Lab notebook: antibody Fv candidates against an HxlR-type domain

The most distinctive feature of this site is a tryptophan in a proline-rich loop, a broad aromatic surface with arginine-bearing strands beside it. The target is an HTH hxlR-type domain-containing protein from Actinomycetes; proteins of this family are typically DNA-binding transcription regulators. Everything below is computed: the structures are models, and each change in binding is a model's estimate, not a bench measurement.

Target sequence: MVGHAPARDQDDGPLADCPDSALVPPGHEPHCPVDITIATLGGRWTPLVLREFLRRGQATYSELSAALPALSDKVLSDRLAQLTSAGVIERHRTPGWPPRVRYLLTSQGRALEPVVRSMWEWGTARRDALS

Starting design, an antibody Fv: VH: EVQLVQSGAEVKKPGASVKVSCKASGYTVNHYLMYWVRQAPGQGLEWIGEIEYHTGIANFNEKFKSRATLTVDTSTSTAYLELSSLRSEDTAVYYCARMDEEFYWGQGTLVTVSS VL: DIQMTQSPSSLSASVGDRVTITCKASQNINSYLAWFQQKPGKAPKGLIRSTSTLLSGVPSRFSGSGSGTDFTLTISSLQPEDFATYYCQQGYSLPLTFGQGTKVEIK

Folding the sequences together gives this model.
């Protein structure tokens, strides 16, 4: 997508060379597009939490906890913080007693749907081959 | 029965810090906020901030944001308020509270700041 | 910040009187207004949330009304145990703010 003029075979597509991807220093942004995605979705449960948001558009903590009963409170909280920090979801506090906190999927977060779909498709094929 | 039990009174010198605890019992804290409110002697009530137990996310009255820290320990159902760089005007009773369909208050913690 | 102004600052009344305390918000807070009672040396006690919803254990002589910016707490027949300071609080936007209080004294 960038206006660079690299050789088509060398700089096109997901297998193009990604300089500095393995050596990103602390406090610096990843340069490789795959590393940027890893920084957003890293951790075992993060894509599954994101999948719930892709299904629902928004959720409370309780709804996510019920949907993902294998996750401890700490893991779920950490993944919500990770996705919030990355701008994939937004935390919204509404007024009242009690105030209601909901997490809403952003447009940036919805754009991750093809990534989750690819994970699902590969995982489905592997699960079927193992049964 | 819901109960909020706070730590005991504190006497501090100006410039010190204080950490007040608030232990919750009688409910599952996970999806609740803990509010912190203070009351200087003879004065009204002042909201300091709030913290959500399971995420640790806090919101503060801007007046306190540079000096206040709110934390929670979900394993002990305990919330903490730490206030640093204490001044004499920080002398107050500090309350924790849970405010939703019903309102519950801790008994209060007197913090006295004097030289 | 939303300023909450209570009127009167204090009042004296006899047992059996109807007492009215008002709370004015500096901007529209819809119905997100709570009332508290505080006796000397004690933590505040919730009376009413969301303008008019009585909390558990609160006597029915207490009632709340209003919307927008103007709110009222009414005690229909004042009892000796109602001697206290009363506070309103808005729950509409952060920071949450309280009125300055209304002291009710029994004659």
């Amino acid at each position: 997508m960038v206006g660079h003029a690299p050789a088509r075979d060398q700089d096109d597509g997901p297998l193009a060379d990604c300089p500095d991807s393995a050596l990103v220093p602390p406090g610096h942004e990843p340069h490789c597009p795959v590393d940027i995605t890893i920084a957003t979705l890293g951790g075992r449960w993060t894509p599954l939490v994101l999948r719930e948001f892709l299904r629902r558009g928004q959720a409370t903590y309780s709804e996510l906890s019920a949907a993902l009963p294998a996750l401890s409170d700490k893991v779920l909280s950490d993944r919500l913080a990770q996705l919030t920090s990355a701008g994939v979801i937004e935390r919204h506090r509404t007024p009242g007693w009690p105030p209601r906190v909901r997490y809403l999927l952003t447009s940036q977060g919805r754009a991750l749907e093809p990534v989750v779909r690819s994970m699902w498709e590969w995982g489905t094929a592997r699960r079927d081959a193992l049964s | 029965e819901v109960q909020l039990v706070q730590s005991g009174a504190e006497v501090k010198k100006p410039g010190a810090s204080v950490k007040v605890s608030c232990k919750a019992s009688g409910y599952t804290v996970n999806h609740y906020l803990m509010y912190w409110v203070r009351q200087a002697p003879g004065q009204g009530l002042e909201w300091i901030g709030e913290i959500e137990y399971h995420t640790g996310i806090a919101n503060f009255n801007e007046k306190f944001k540079s000096r206040a820290t709110l934390t929670v320990d979900t394993s002990t159902s305990t919330a903490y308020l730490e206030l640093s760089s204490l001044r004499s005007e920080d002398t107050a009773v500090y309350y924790c509270a849970r405010m939703d369909e019903e309102f519950y208050w801790g008994q209060g913690t007197l913090v006295t700041v004097s030289s | 910040d939303i300023q909450m102004t209570q009127s009167p600052s204090s009042l004296s009344a006899s047992v059996g009187d109807r007492v009215t305390i008002t709370c004015k918000a500096s901007q529209n807070i819809n119905s997100y207004l709570a009332w508290f009672q505080q006796k000397p040396g004690k933590a505040p006690k919730g009376l009413i949330r969301s303008t008019s919803t009585l909390l558990s254990g609160v006597p029915s002589r207490f009632s709340g009304s209003g919307s927008g910016t103007d709110f009222t707490l009414t005690i229909s027949s004042l009892q000796p145990e109602d001697f206290a300071t009363y506070y309103c609080q808005q729950g509409y936007s952060l920071p949450l703010t309280f009125g300055q209080g209304t002291k009710v004294e029994i004659k």

H: marks the binder's heavy chain and L: its light chain, each numbered sequentially; residues without a prefix belong to the target. The tryptophan is W97, flanked by P95, G96, P98 and P99. In the starting model, H:F103, L:A34 and L:R49 pack against W97, while L:Y32 covers P95 and G96. Next to the loop, H:E50 pairs with R93 and H:E52 with R91, both salt bridges. At the helical edge, H:H54 rests on Y61 and its backbone hydrogen-bonds to S77. This design is the first incumbent; each candidate swaps one or two residues of the current incumbent.

1. The candidate carries two heavy-chain swaps, H:E50->Q in CDR-H2 and H:M99->S in CDR-H3. H:E50 holds the salt bridge to R93, and H:M99 lightly touches W97, P98 and P99. The modelled interaction gets much weaker, and the incumbent stays. The model finds no placement it trusts for either new residue, so there are no new contacts to read. Glutamine has no charge to offer R93, a likely part of the loss, but the swaps are not separated.

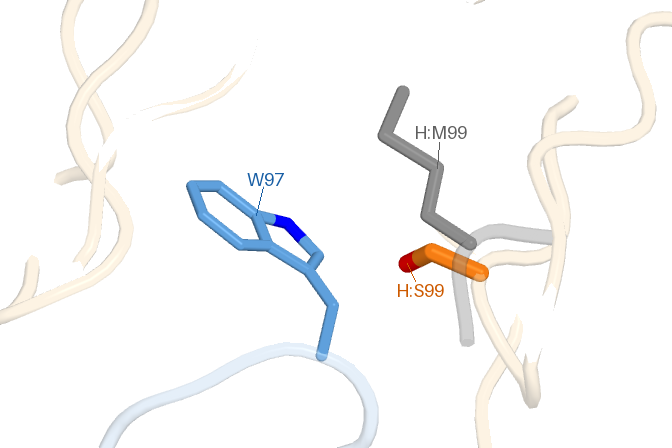
H:M99->S laid onto the earlier design's pose, near W97; the old side chain is gray, the new one orange and the target's residues blue. In every panel, a dashed line is a polar contact in that particular model; the text counts only contacts that most of the models share.

2. The swap is L:Y32->F in CDR-L1, which removes one hydroxyl. L:Y32 lies against P95 and G96. The modelled interaction holds level, so the incumbent is kept. L:F32 covers the same two residues. The aromatic ring is probably what matters here, since the hydroxyl has no recorded contact of its own.

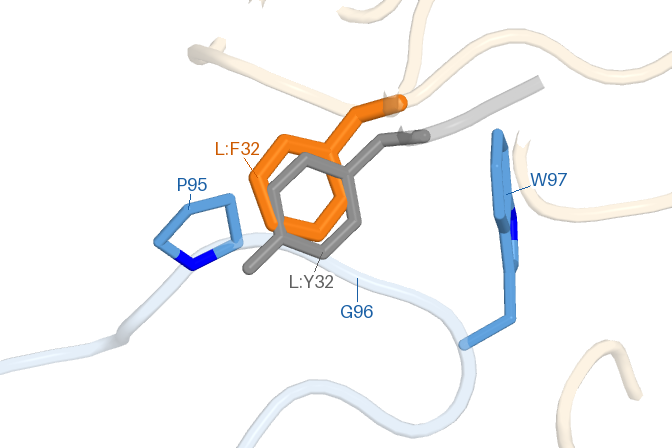
L:Y32->F beside P95, G96 and W97.

3. Two swaps come together: H:H54->M in CDR-H2 and H:D100->S in CDR-H3. H:H54 packs on Y61, with its backbone bonded to S77; H:D100 packs on P98. The modelled interaction gets stronger, and this candidate becomes the incumbent with both swaps. H:M54 keeps Y61 and S77 and adds D73, while H:S100 only grazes W97 and P98. Elsewhere, H:E52 gains a hydrogen bond to Y103 and L:Y32 reaches W97, though L:G91 loses its backbone bond to G96. Methionine's flexible, nonpolar side chain may suit Y61 better than histidine, but the pair can't be credited separately.

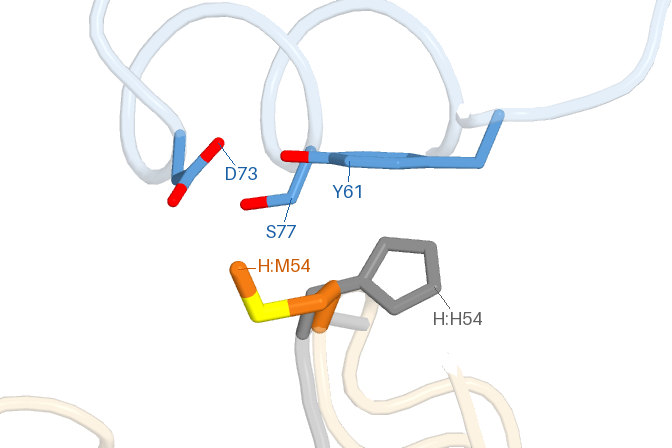
H:H54->M beside Y61, D73 and S77.

4. Now H:E52->D is tried with H:S100->D. H:E52 has its salt bridge to R91 and a hydrogen bond to Y103; H:S100 makes only slight contact with W97 and P98. The modelled interaction gets weaker, and the incumbent stands. H:D52 still pairs with R91, and H:D100 finds a salt bridge to R100 and a hydrogen bond to S62. Yet the whole binder shifts: H:L33 leaves P99, H:Y35 loses its hydrogen bond to R93, and H:M54 leaves Y61. The new polar contacts apparently don't repay those losses; which swap causes the shift is unclear.

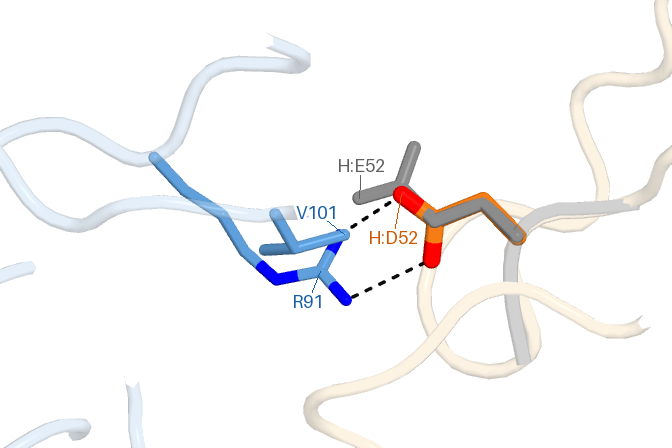
H:E52->D beside R91 and V101, with the old binder laid onto the new pose.

5. A single swap, H:M54->P, revisits the helical edge. H:M54 packs on Y61 and D73, and its backbone bonds to S77. The modelled interaction gets stronger, and H:P54 enters the incumbent. Proline keeps both packing contacts but not the backbone bond, while H:L33 gains contact with V101. A compact, nonpolar side chain seems to suit this spot, even at the price of that bond.

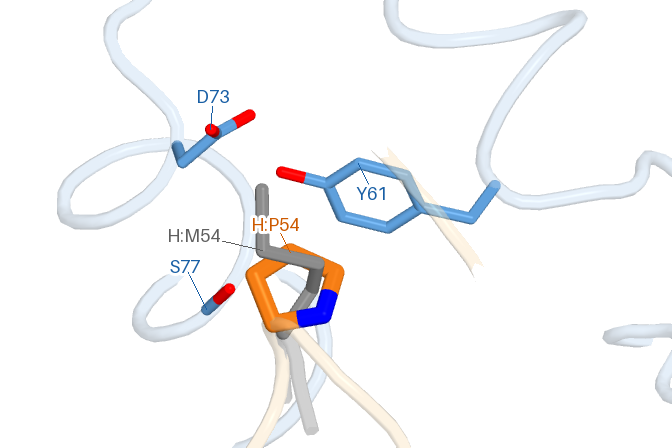
H:M54->P beside Y61, D73 and S77.

6. H:T55->F in CDR-H2 is paired with L:Y32->M. H:T55 packs on Y61 and S77; L:Y32 covers P95, G96 and W97. The modelled interaction gets much weaker, and the incumbent remains. L:M32 touches the same three residues as the tyrosine did. H:F55 keeps S77 and reaches L80, A81 and Y103, but gives up Y61. The contacts alone don't explain so large a drop; the bulk of phenylalanine in place of threonine may be part of it.

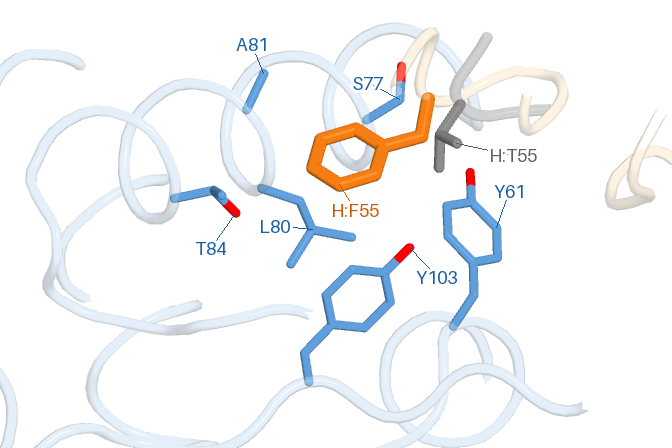
H:T55->F among Y61, S77, L80, A81, T84 and Y103.

7. The swaps are H:E52->S and L:L94->P, the latter in CDR-L3. H:E52 holds the salt bridge to R91 and the hydrogen bond to Y103, while L:L94 packs on R93. The modelled interaction gets much weaker, so nothing is carried forward. Neither new residue has a placement the model can settle on. Serine cannot replace the negative charge facing R91, which probably hurts, though the proline may share the blame.

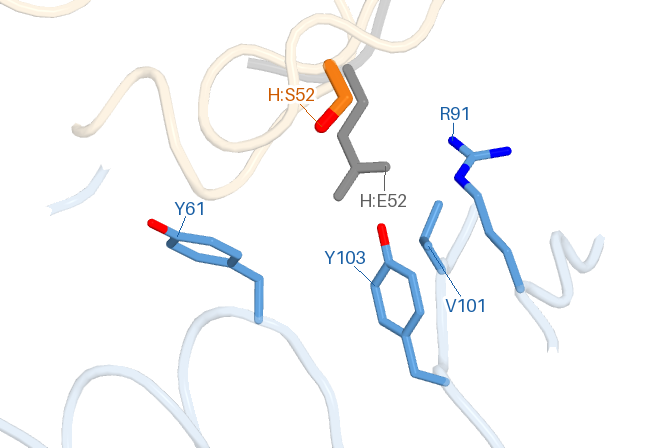
H:E52->S laid onto the earlier design's pose, near Y61, R91, V101 and Y103.

8. H:S100->D returns, this time with L:N30->G in CDR-L1. H:S100 now packs on P98; L:N30 has no steady contact with the target. The modelled interaction is essentially unchanged, and the incumbent stays. H:D100 packs on P98 as the serine did, L:G30 remains out of contact, and the backbone of H:P54 picks up a hydrogen bond to S77. With the direct contacts so alike, a level result is unsurprising.

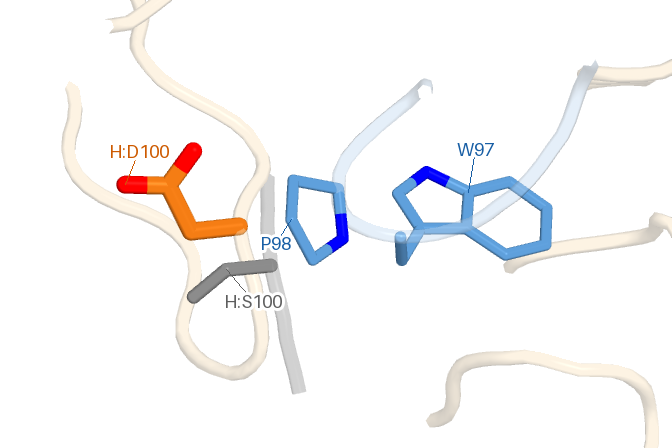
H:S100->D beside W97 and P98.

9. The swap is H:N30->V in CDR-H1, trading a polar side chain for a nonpolar one. H:N30 just brushes S62. The modelled interaction stays about the same, and the asparagine is retained. H:V30 makes an equally slight contact, now with Y61. In this pose the position probably carries too little of the interface for its polarity to count.

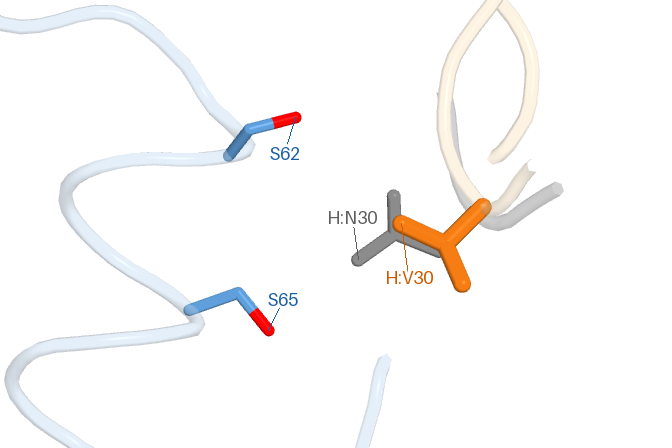
H:N30->V beside S62 and S65.

10. H:I57->L in CDR-H2 comes with H:S100->D. H:I57 packs on R91 and Y103, and H:S100 on P98. There is no real change in the modelled interaction, and the incumbent holds. Both new residues keep their predecessors' contacts. Leucine and isoleucine are nonpolar and equal in size, a likely reason for the tie.

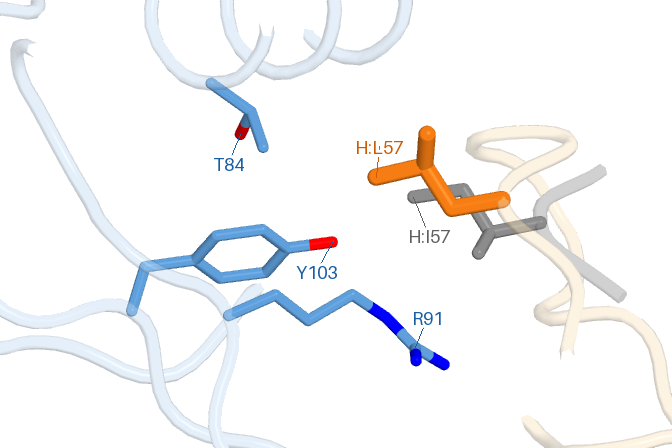
H:I57->L beside T84, R91 and Y103.

11. Two larger aromatics are introduced: H:E101->F in CDR-H3 and L:L94->W in CDR-L3. H:E101 packs on P98, L:L94 on R93. The modelled interaction comes out level, and neither swap is kept. Both newcomers hold the old contacts. H:L33 gains R93, the backbone of H:P54 bonds to S77, and L:R49 hydrogen-bonds to the backbone of W97, but L:Y32 loses W97. Gains and losses may simply offset each other.

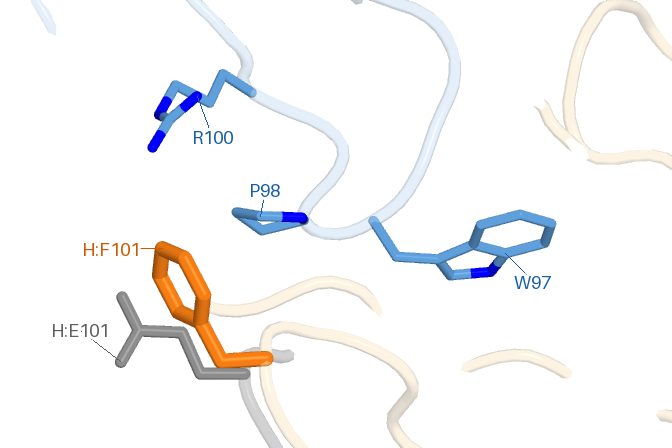
H:E101->F beside W97, P98 and R100.

12. H:S100->D appears with L:S50->R in CDR-L2. H:S100 packs on P98; L:S50 only skims W97. The modelled interaction doesn't move appreciably, and the incumbent is unchanged. H:D100 stays on P98, and L:R50 packs more fully on W97. That extra contact brings no visible gain, and the contacts don't show why.

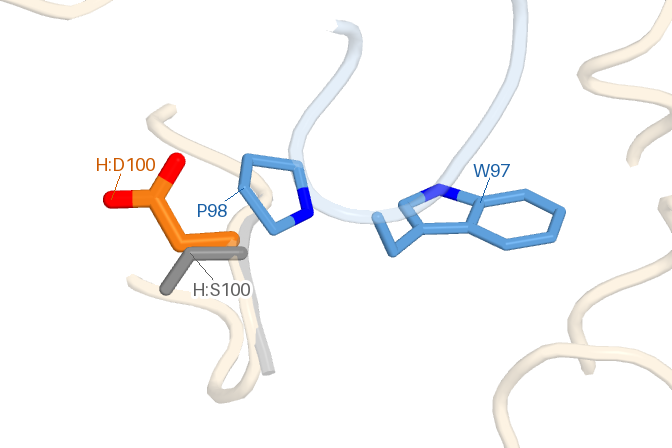
H:S100->D beside W97 and P98, in the candidate that also carries L:S50->R.

13. H:E52->D is tried again, now with L:L94->F. H:E52 makes the salt bridge to R91 and the hydrogen bond to Y103; L:L94 packs on R93. The modelled interaction gets stronger, and both swaps join the incumbent. H:D52 keeps the salt bridge but not the Y103 bond, and L:F94 stays on R93. H:N30 now packs on Y61 and hydrogen-bonds to S62 and S65, while H:S100 leaves P98 and L:Y32 leaves W97. The new H:N30 contacts plausibly help, but neither swap can claim the gain alone.

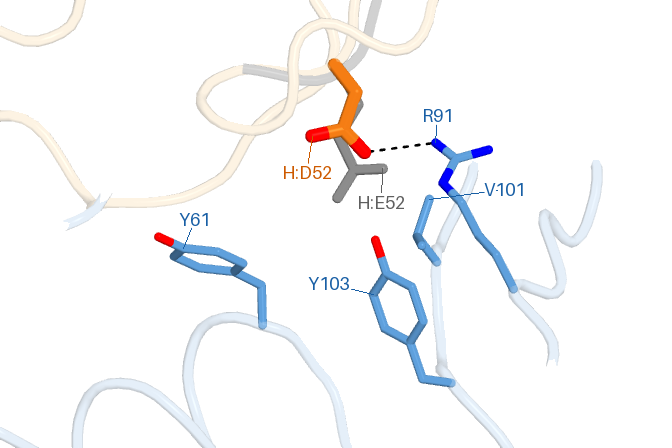
H:E52->D beside Y61, R91, V101 and Y103.

14. The swaps are H:E50->Y and H:F103->H. H:E50 packs on R93 and forms its salt bridge; H:F103 packs on W97. The modelled interaction gets much weaker, and the incumbent survives. The model gives no dependable position for either replacement. Losing the negative charge opposite R93 is a likely cost, and histidine is a smaller, more polar partner for W97, but the two effects remain entangled.

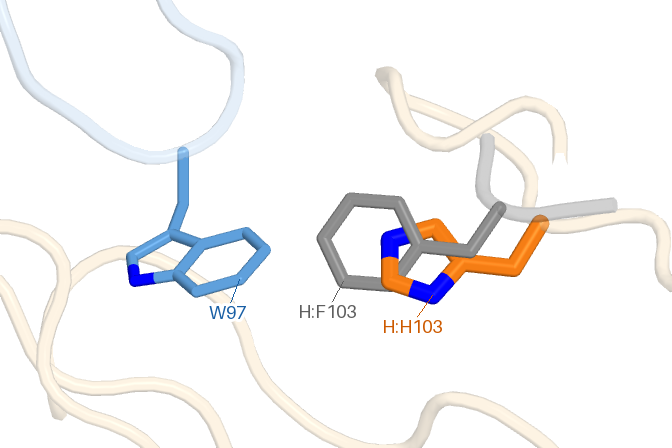
H:F103->H laid onto the earlier design's pose, near W97.

15. One swap, H:P54->W, places a large aromatic at the helical edge. H:P54 packs on Y61 and D73. The modelled interaction gets much weaker, and proline stays. No reliable pose emerges for the tryptophan. Its size is the probable problem where a compact residue sat.

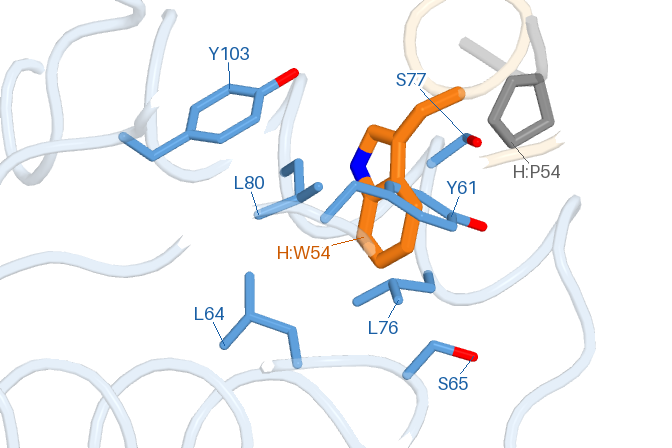
H:P54->W laid onto the earlier design's pose, near Y61, L64, S65, L76, S77, L80 and Y103.

16. The same position receives H:P54->Y. The proline still packs on Y61 and D73. Again the modelled interaction gets much weaker, and the incumbent stands. H:Y54 packs on R91 instead, and the binder shifts: H:N30 loses Y61, S62 and S65, gaining a backbone bond to R91, while H:H31 packs on and hydrogen-bonds to S77. Tyrosine's bulk probably displaces the earlier arrangement.

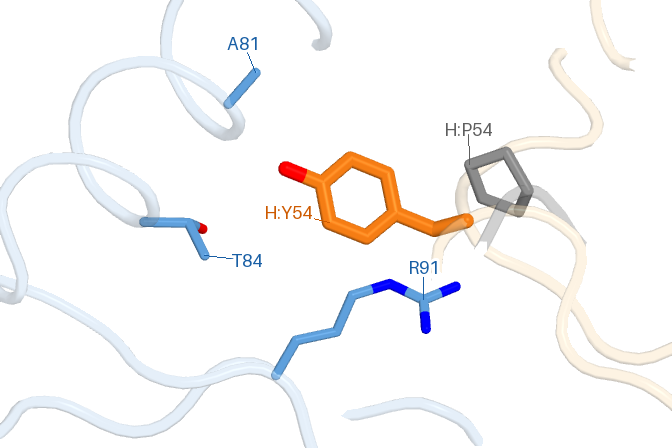
H:P54->Y beside A81, T84 and R91, with the old binder laid onto the new pose.

The overall best is the incumbent from candidate 13, carrying H:D52, H:P54, H:S100 and L:F94. Its modelled interaction is much stronger than the starting design's.

Final design: VH: EVQLVQSGAEVKKPGASVKVSCKASGYTVNHYLMYWVRQAPGQGLEWIGEIDYPTGIANFNEKFKSRATLTVDTSTSTAYLELSSLRSEDTAVYYCARMSEEFYWGQGTLVTVSS VL: DIQMTQSPSSLSASVGDRVTITCKASQNINSYLAWFQQKPGKAPKGLIRSTSTLLSGVPSRFSGSGSGTDFTLTISSLQPEDFATYYCQQGYSFPLTFGQGTKVEIK

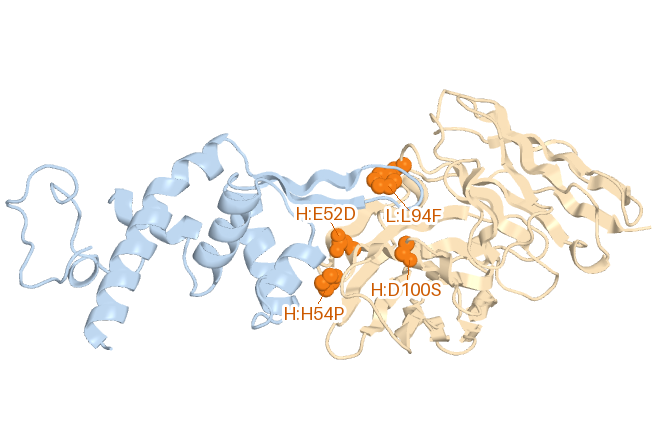
The whole final complex, target pale blue and binder pale orange, with the side chains that differ from the start as orange spheres.

What this target wants from a binder, as far as the predictions favor anything, begins with a nonpolar and aromatic pocket around W97. H:F103, H:M99, L:A34 and L:F36 pack there, and L:Y32 covers the neighboring P95 and G96. At L:32, phenylalanine serves as well as tyrosine; methionine is unproven, having been tried only beside H:T55->F.

The arginines call for acids. Keep glutamate at H:50 for R93: both uncharged replacements accompany large losses, though always with a second swap. At H:52, aspartate or glutamate can pair with R91; aspartate's result depends on its companions, and serine appears only in a much weaker pair. A broad nonpolar side chain at L:94 can cover R93, with phenylalanine in the best design.

Beside Y61 and D73, H:54 favors a compact, nonpolar residue. Proline improves on methionine, while tryptophan and tyrosine, each tested alone, are strongly disfavored. Keeping H:T55 small also looks prudent.

Other positions are more forgiving. H:57 accepts isoleucine or leucine, and H:100 tolerates serine or aspartate in most pairings. H:N30 was replaceable before it gained its bonds to S62 and S65, and it has not been retested since.